Client: My target is a YdhG-like domain-containing protein from Bacteroidota, and my starting design is a 68-residue minibinder.

Target sequence: MPTNLESFYIQQDEPLRSYFISLRDIILQHDKDITNAWKFNMPFFLYKGKMFCYIWTHKKRQQPFIGFSEGKRMEHPGLTFENRSRIKIMILDAGKELPVNTIKQVLDMAIELVKRDL

Starting design: QEEEEDEEDFLEDALEVLKYMSEDNRRKALRLVEKLMEQDDEDGRRIAMKKLVRFLANFFEYDDVYDQ

Here is the predicted structure of the unmutated complex.
């Protein structure tokens, strides 16, 4: 099990390793105020120091996902509760290209909520 | 000394995310915090901290599915 951000990204087997690295880069490049941090033994992303999303591997599907803590306040076809009640996730497919435009749309929504709540 | 600062930062983060939890999960998380605060020694605190971190990680991995 990874113990920090670096180990999370480098300990994955391909294709997940490259996929998570690309995903991290897309999220970080979306806004200069986004940082990546190790929280609760998971990679979280913060906007101006406030946690707003995280990335992980979906256990049943064995695919990457992005989790959005403010999911109840977000509506987008790329987001689903699945079996969750408060968090929505965007399930991804490491065997396909990252859906960059969809990810950017959802990141905009999440960051707007953080800005509103500041 | 640094452990105290790390613990304070962790607890601040944990309290921030309680608002995303169901009432039942919030109560469980707070009970784990209480058990952490009851510990008299470093080993007991380390074990209690691991349980709290595991609970919070499971929440983000699975959410409140079992509380519904």
């Amino acid at each position: 099990m990874p113990t920090n951000l670096e180990s999370f990204y480098i300990q994955q087997d391909e294709p997940l390793r490259s996929y998570f690295i690309s995903l991290r880069d897309i999220i970080l490049q979306h806004d200069k105020d986004i940082t990546n941090a190790w929280k609760f033994n998971m990679p979280f992303f913060l906007y101006k120091g406030k946690m707003f999303c995280y990335i992980w591997t979906h256990k049943k599907r064995q695919q990457p996902f992005i989790g959005f803590s403010e999911g109840k306040r977000m509506e987008h076809p790329g987001l689903t509760f699945e079996n969750r009640s408060r968090i929505k996730i965007m399930i991804l497919d490491a065997g396909k290209e990252l859906p960059v435009n969809t990810i950017k749309q959802v990141l905009d929504m999440a960051i707007e909520l953080v800005k509103r709540d500041l | 000394q640094e452990e105290e600062e790390d613990e304070e930062d962790f607890l601040e983060d944990a309290l921030e995310v309680l608002k995303y939890m169901s009432e039942d999960n919030r109560r469980k998380a707070l009970r784990l915090v209480e058990k952490l605060m009851e510990q008299d020694d470093e080993d007991g605190r380390r074990i209690a901290m691991k349980k709290l971190v595991r609970f919070l990680a499971n929440f983000f991995e699975y959410d409140d599915v079992y509380d519904q």

How does the binder sit?

Consultant: Every structure and outcome here is computed, and nothing is measured. The binder's first and third helices close around the target's Phe40, meeting it with Phe10, Asp13, Val17, Val53, Leu56 and Phe60. Binder Phe60 also lies against target Met42, Phe44, Tyr54 and Ile87. Beside this hydrophobic patch, binder Asp13 and Glu16 form salt bridges with target Lys39 and Lys50 respectively, and binder Tyr20 hydrogen-bonds to target Glu70.

Client: What happens with lysine in place of Ala57, in the binder's third helix?

Consultant: The calculation favors it, and it becomes the running best. Alanine only grazes target Phe40 and Met42, whereas lysine rests against target Met42 and Trp56. Its long hydrocarbon stem probably covers surface that a methyl group cannot reach.

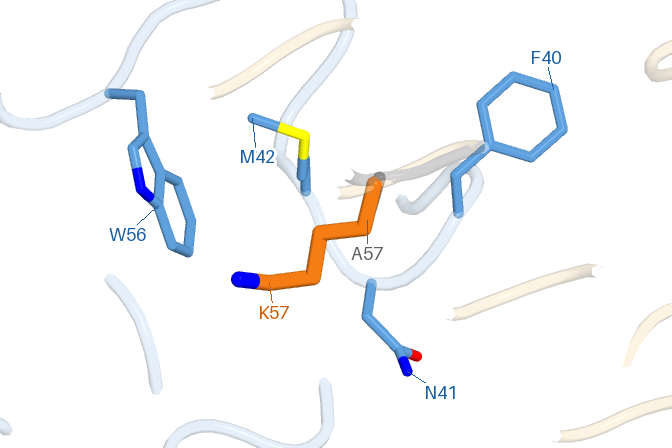
Lysine in place of Ala57, with the old side chain gray, the new one orange, and target Phe40, Asn41, Met42 and Trp56 blue. Throughout, dashed lines are the polar contacts of just the one model drawn; only those that persist from model to model count as bonds in the text.

Client: And glycine in place of Ser22, in the loop after the first helix?

Consultant: This mutation is favored too and is carried forward. Serine brushes target Ser85, and glycine brushes both Ser85 and Arg86, while neighboring binder Met21 recovers a backbone hydrogen bond to target Arg86. Glycine's flexibility may help the loop settle.

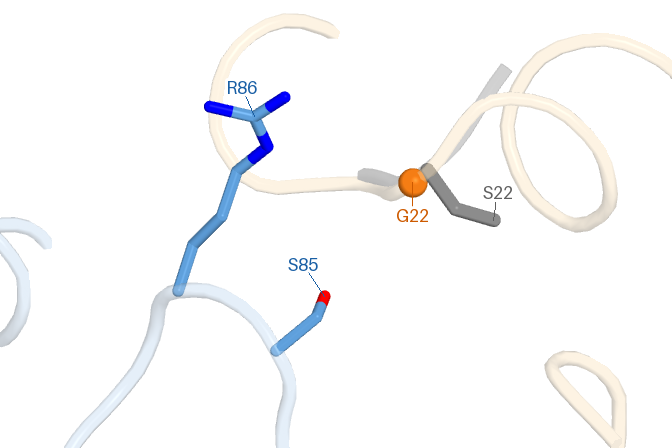
Glycine in place of Ser22, near target Ser85 and Arg86.

Client: How about leucine in place of Tyr20, in the first helix?

Consultant: That candidate is disfavored. Leucine keeps the contact with target Ser69 and gains a backbone hydrogen bond to target Arg86, but gives up tyrosine's packing and hydrogen bond with target Glu70. It seems too short to span the same surface.

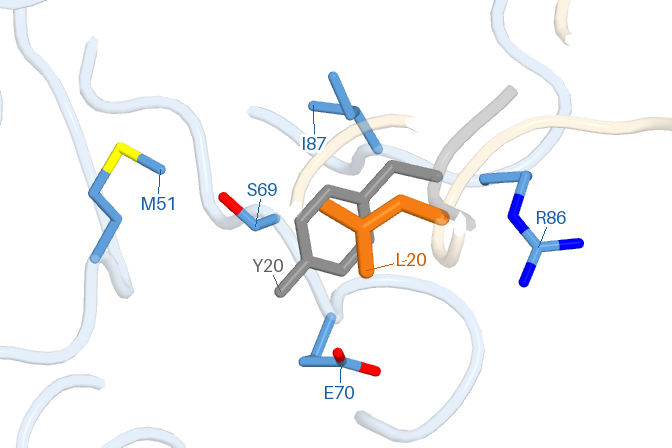
Leucine in place of Tyr20, near target Ser69, Glu70 and Arg86.

Client: What does tyrosine in place of Phe60 do in the third helix?

Consultant: The calculation disfavors it, so phenylalanine stays. The ring meets the same target residues and the position even adds a backbone hydrogen bond to target Arg84, so its own contacts don't explain the result. A hydroxyl may be costly to bury in such hydrophobic surroundings.

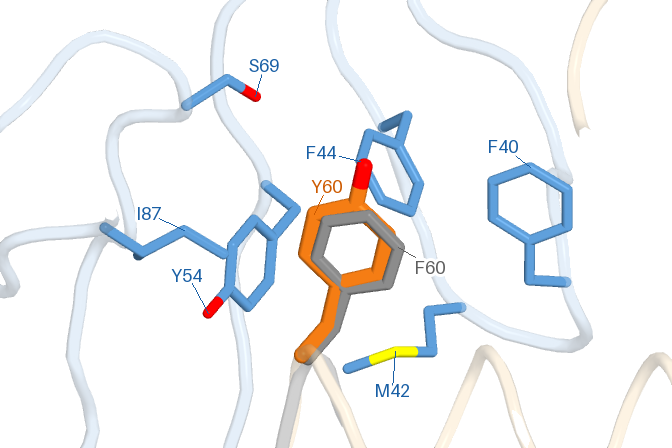
Tyrosine in place of Phe60, among target Phe40, Met42, Phe44, Tyr54 and Ile87.

Client: Suppose the binder has leucine in place of Ala14, glutamate in place of Lys19 and glycine in place of Phe60?

Consultant: The combination is strongly disfavored, and no reliable bound arrangement emerges. Glycine removes the ring from the hydrophobic patch, a plausible cause. However, the first-helix mutations could also matter, since Ala14 lies close to target Phe40 and Lys19 close to target Glu70.

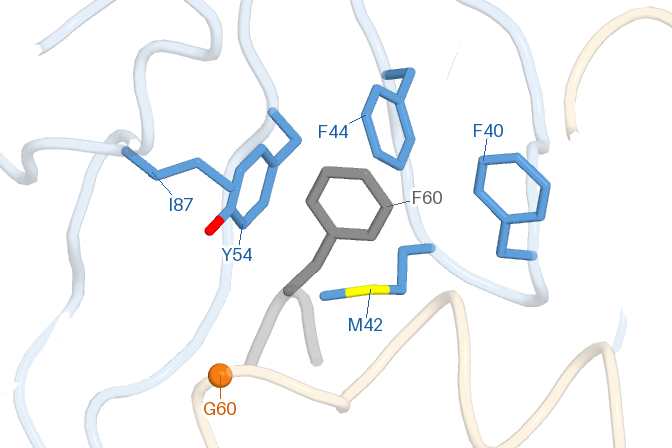
Glycine in place of Phe60, laid onto the earlier design's pose, with target Phe40, Met42, Phe44, Tyr54 and Ile87.

Client: What about aspartate in place of Glu3, asparagine in place of Tyr20 and serine in place of Lys57?

Consultant: The calculation heavily disfavors this candidate and cannot place it on the target with confidence. In the running best, Glu3 meets target Asn4 and Trp38, Tyr20 meets target Ser69 and Glu70, and Lys57 meets target Asn41, Met42 and Trp56. All three replacements are shorter and may lose that reach, but none can be singled out.

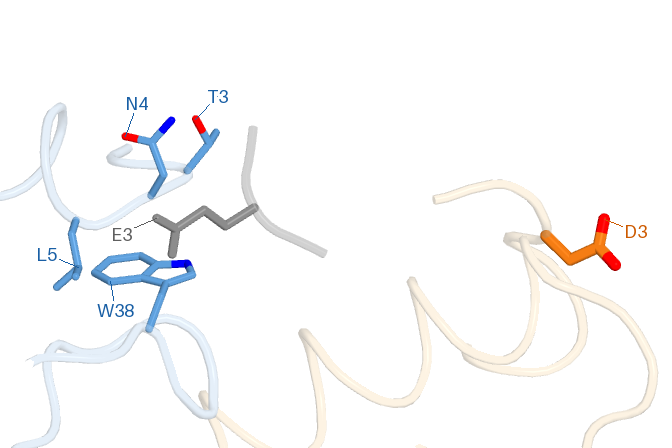
Aspartate in place of Glu3, laid onto the earlier design's pose, near target Asn4 and Trp38.

Client: And leucine in place of Phe60, on its own?

Consultant: It is disfavored by a wide margin. Leucine still touches target Phe40, Met42, Phe44 and Tyr54, but no longer reaches Ile87. Being hydrophobic is apparently not enough, as this site seems to need the size and flat shape of a phenyl ring.

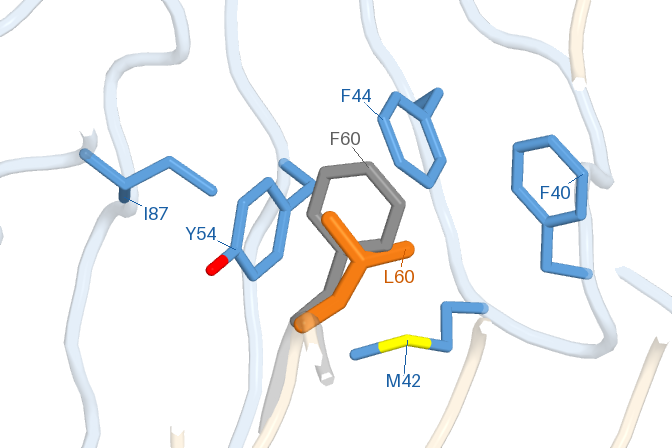
Leucine in place of Phe60, among target Phe40, Met42, Phe44, Tyr54 and Ile87.

Client: How does the binder fare with glutamine in place of Asp13, glutamate in place of Val53 and leucine in place of Phe59?

Consultant: Together they are disfavored. Gln13 loses the salt bridge to target Lys39 and the packing against target Phe40 and Met51, while Leu59 lets go of target Ile87. Glu53 stays on target Phe40 and adds a hydrogen bond to target Asn41. The losses may outweigh that gain, though the individual effects can't be separated.

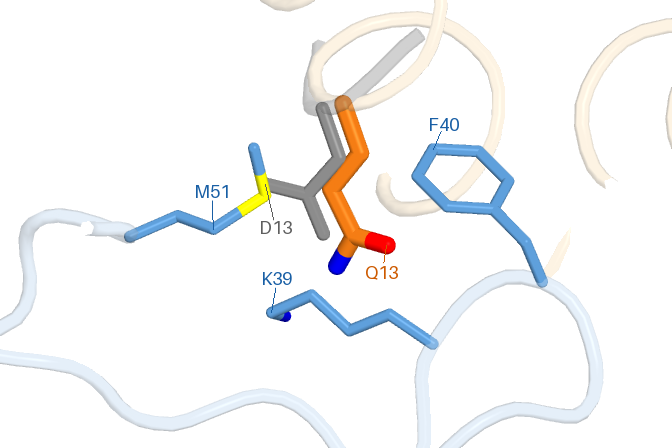
Glutamine in place of Asp13, beside target Lys39, Phe40 and Met51.

Client: What about just leucine in place of Asp13, in the first helix?

Consultant: The calculation disfavors that as well. Leucine preserves the packing against target Lys39, Phe40 and Met51 but cannot form the salt bridge, and binder Met21 loses its backbone bond to target Arg86. Either the missing charge or the added bulk could be responsible.

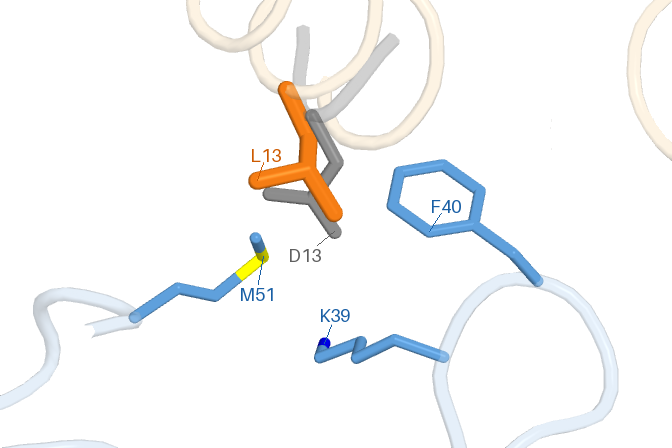
Leucine in place of Asp13, beside target Lys39, Phe40 and Met51.

Client: And threonine in place of Val53, in the third helix?

Consultant: Threonine is favored, joining Lys57 and Gly22 in the running best. Both residues lie against target Phe40, so the contacts offer no clear reason. Threonine keeps valine's branched shape, and its hydroxyl may suit a spot near the polar target residue Asn41.

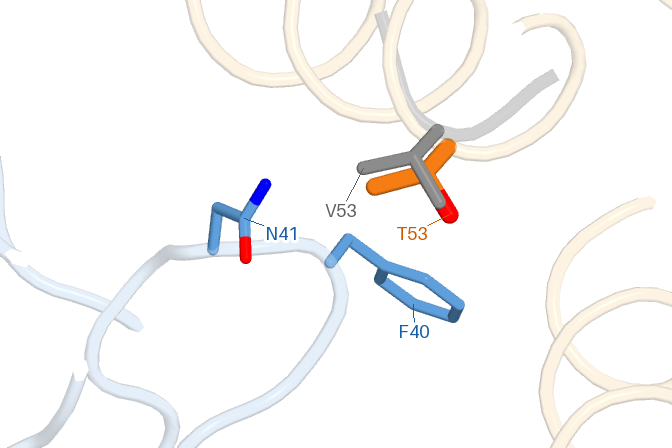
Threonine in place of Val53, next to target Phe40 and Asn41.

Client: Further along that helix, what does leucine in place of Glu61 do?

Consultant: It is favored by the calculation and is kept. Leucine gives up a hydrogen bond to target Trp56 but still rests on that ring, adds target Met42 and retains the backbone bond to target Arg84. Binder Thr53 and Lys57 also gain contacts with target Asn41. A nonpolar side chain probably suits the methionine and tryptophan surface better than a charged one.

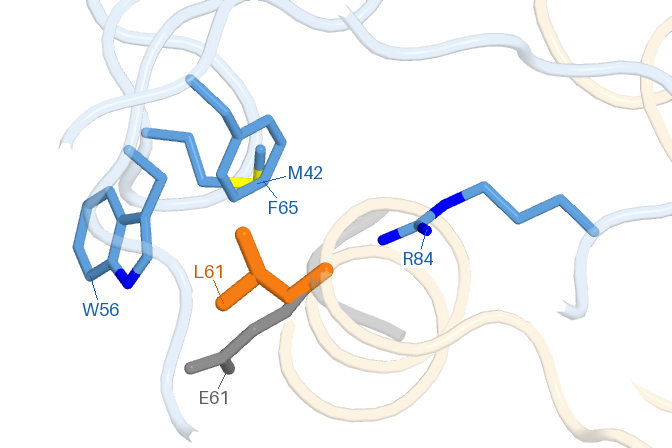
Leucine in place of Glu61, with target Met42, Trp56, Phe65 and Arg84.

Client: How about serine in place of Ala14?

Consultant: The calculation is essentially indifferent, so alanine stays. Either small side chain only skims target Phe40. A hydrogen bond appears between binder Asp63 and the backbone of target Arg86, without evident benefit.

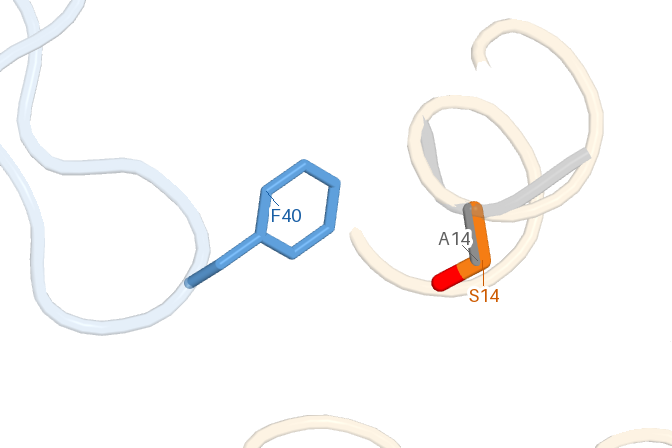
Serine in place of Ala14, near target Phe40.

Client: And alanine in place of Asp13?

Consultant: It comes out about level, and aspartate is retained. Alanine touches target Phe40 but loses Lys39 and Met51, while binder Glu16 gains a hydrogen bond to the backbone of target Met51. The salt bridge thus looks dispensable in this design, which suggests that lost charge alone may not explain the earlier leucine result.

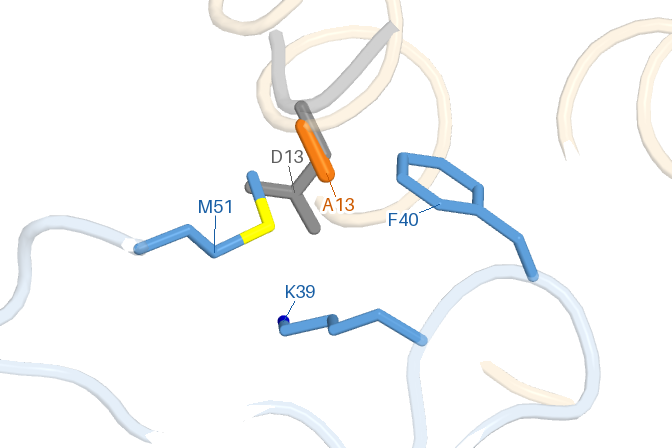
Alanine in place of Asp13, beside target Lys39, Phe40 and Met51.

Client: What happens with aspartate in place of Lys19?

Consultant: That mutation is strongly disfavored. Lysine makes only glancing contact with target Glu70 and Arg86, aspartate only with Arg86, and binder Val17 comes away from target Met51. Such modest changes hardly explain so large an effect. Repulsion from target Glu70 is a reasonable inference, since charges act without touching.

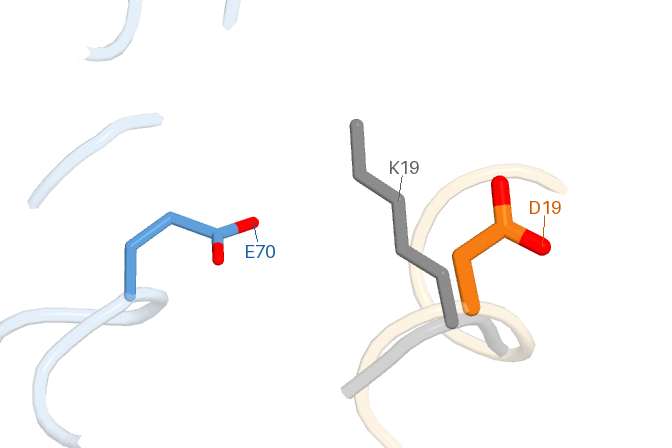
Aspartate in place of Lys19, near target Glu70.

Client: And alanine in place of Glu3, near the binder's amino terminus?

Consultant: It is neither favored nor disfavored, and the running best stands. Glu3 has no lasting contact with the target in this design, and alanine makes none either, so there is probably little to lose.

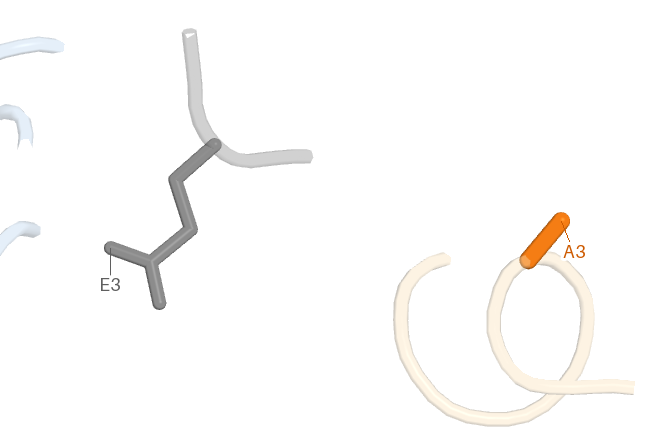
Alanine in place of Glu3, with the old binder laid onto the new pose and no target residue close enough to draw.

Client: What about phenylalanine in place of Tyr20?

Consultant: The result is about even, so tyrosine remains. Both rings lie against target Ser69 and Glu70, and tyrosine's hydrogen bond to Glu70 is already absent from the running best. Taken with the leucine candidate, this suggests that the ring matters more than the hydroxyl.

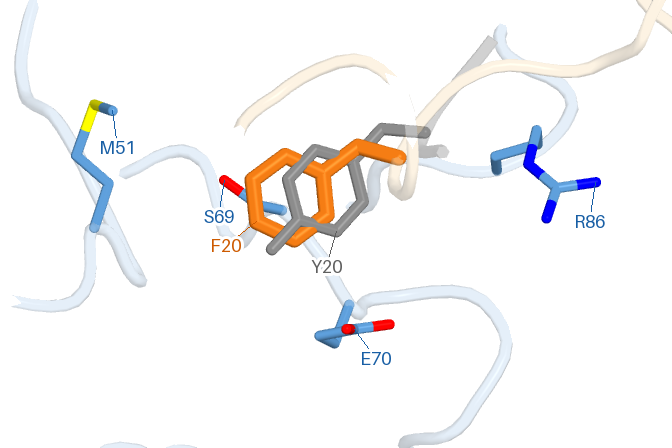
Phenylalanine in place of Tyr20, with target Met51, Ser69, Glu70 and Arg86.

Client: Suppose the first helix has glutamine in place of Glu2, arginine in place of Glu5 and phenylalanine in place of Ala14?

Consultant: The calculation sharply disfavors the set. Positions 2 and 5 have no stable target contact before or after, and Phe14, for all its size, only grazes target Phe40. Binder Val17 loses target Met51. Crowding by the ring or the altered charge could contribute, but the contacts don't settle it.

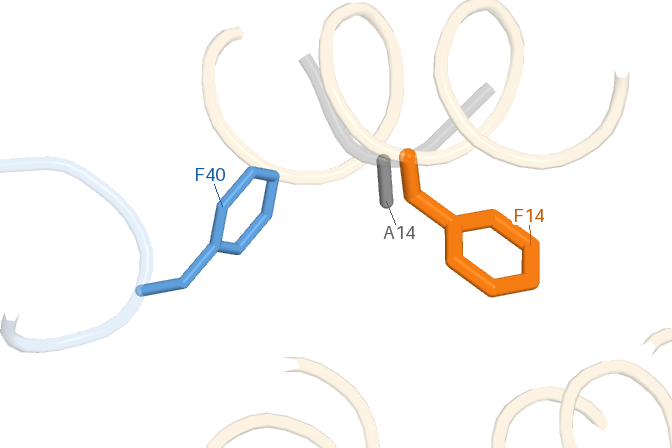
Phenylalanine in place of Ala14, near target Phe40.

Client: How does phenylalanine in place of Leu61 fare?

Consultant: It is strongly disfavored. The ring keeps target Trp56 and reaches target Lys59, but loses target Met42 and the backbone bond to target Arg84. Binder Lys57 also loses its hydrogen bond to the backbone of target Asn41. The larger, rigid side chain apparently cannot sit where leucine does.

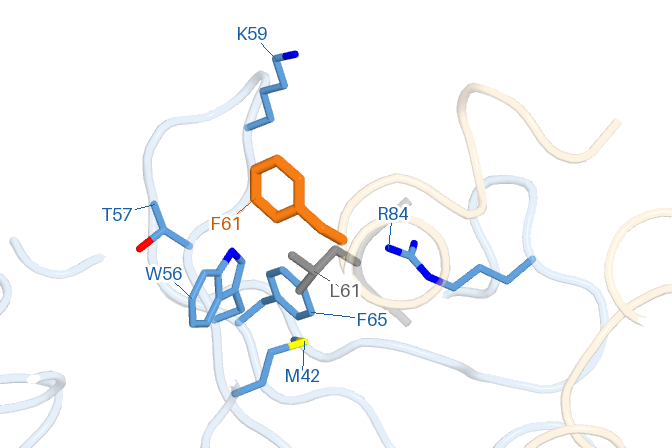
Phenylalanine in place of Leu61, with target Met42, Trp56, Lys59 and Arg84.

Client: And tyrosine in place of Glu16, alanine in place of Asn25 and valine in place of Leu56?

Consultant: The calculation favors this candidate, making it the running best. In the first helix, Glu16 by now rests only on target Met51, whereas tyrosine covers Lys50 too. Position 25, in the second helix, has no steady target contact either way, and Val56 keeps leucine's contact with target Phe40. Elsewhere, binder Ala14 gains packing against Phe40 as binder Phe60 loses it, and binder Lys19 forms a salt bridge with target Glu70. The interface seems to resettle, and no single mutation can take the credit.

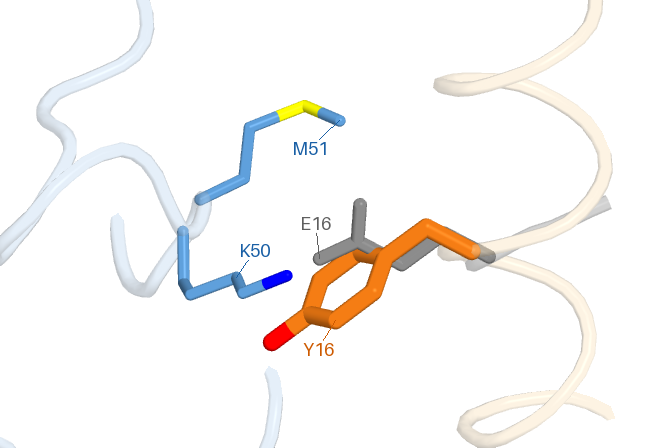
Tyrosine in place of Glu16, beside target Lys50 and Met51.

Client: Which design is best overall?

Consultant: That one, which is strongly favored over the start and has a confidently predicted interface. It carries Tyr16, Gly22, Ala25, Thr53, Val56, Lys57 and Leu61.

Final design: QEEEEDEEDFLEDALYVLKYMGEDARRKALRLVEKLMEQDDEDGRRIAMKKLTRFVKNFFLYDDVYDQ

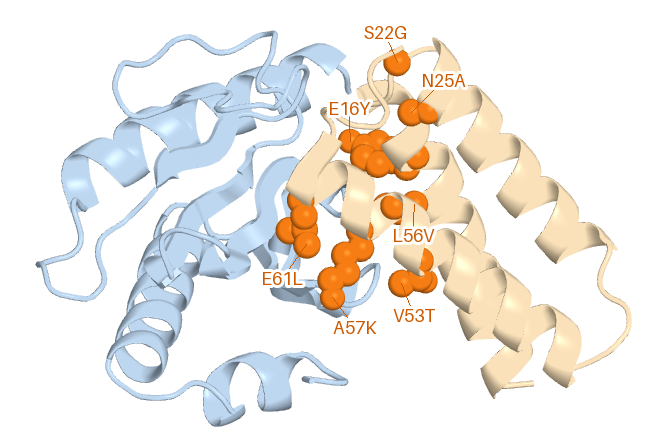
The whole final complex, with the target pale blue, the binder pale orange and the side chains that differ from the start as orange spheres.

Client: So what does this target want from a binder?

Consultant: The predictions favor enclosing target Phe40 between two helices, using binder Phe10, Asp13, Ala14, Val17, Thr53 and Val56. In the third helix, they favor phenylalanine at 60 for the hydrophobic patch, with a long lysine at 57 and leucine at 61 covering target Met42 and Trp56. Threonine suits position 53. In the first helix, they favor an aromatic ring at 20 and lysine at 19, which ends up paired with target Glu70 and Asp117, followed by glycine at 22 in the loop. Tyr16, Ala25 and Val56 are supported only as a group.

Alanine at binder position 3 or 13 and serine at 14 are tolerated. The calculation argues against aspartate at 19, leucine at 13 or 20, phenylalanine at 61, and tyrosine or leucine at 60. Predicted binding appears to depend on matching each side chain's shape to its site, since position 60 prefers phenylalanine to leucine and its neighbor 61 prefers the reverse.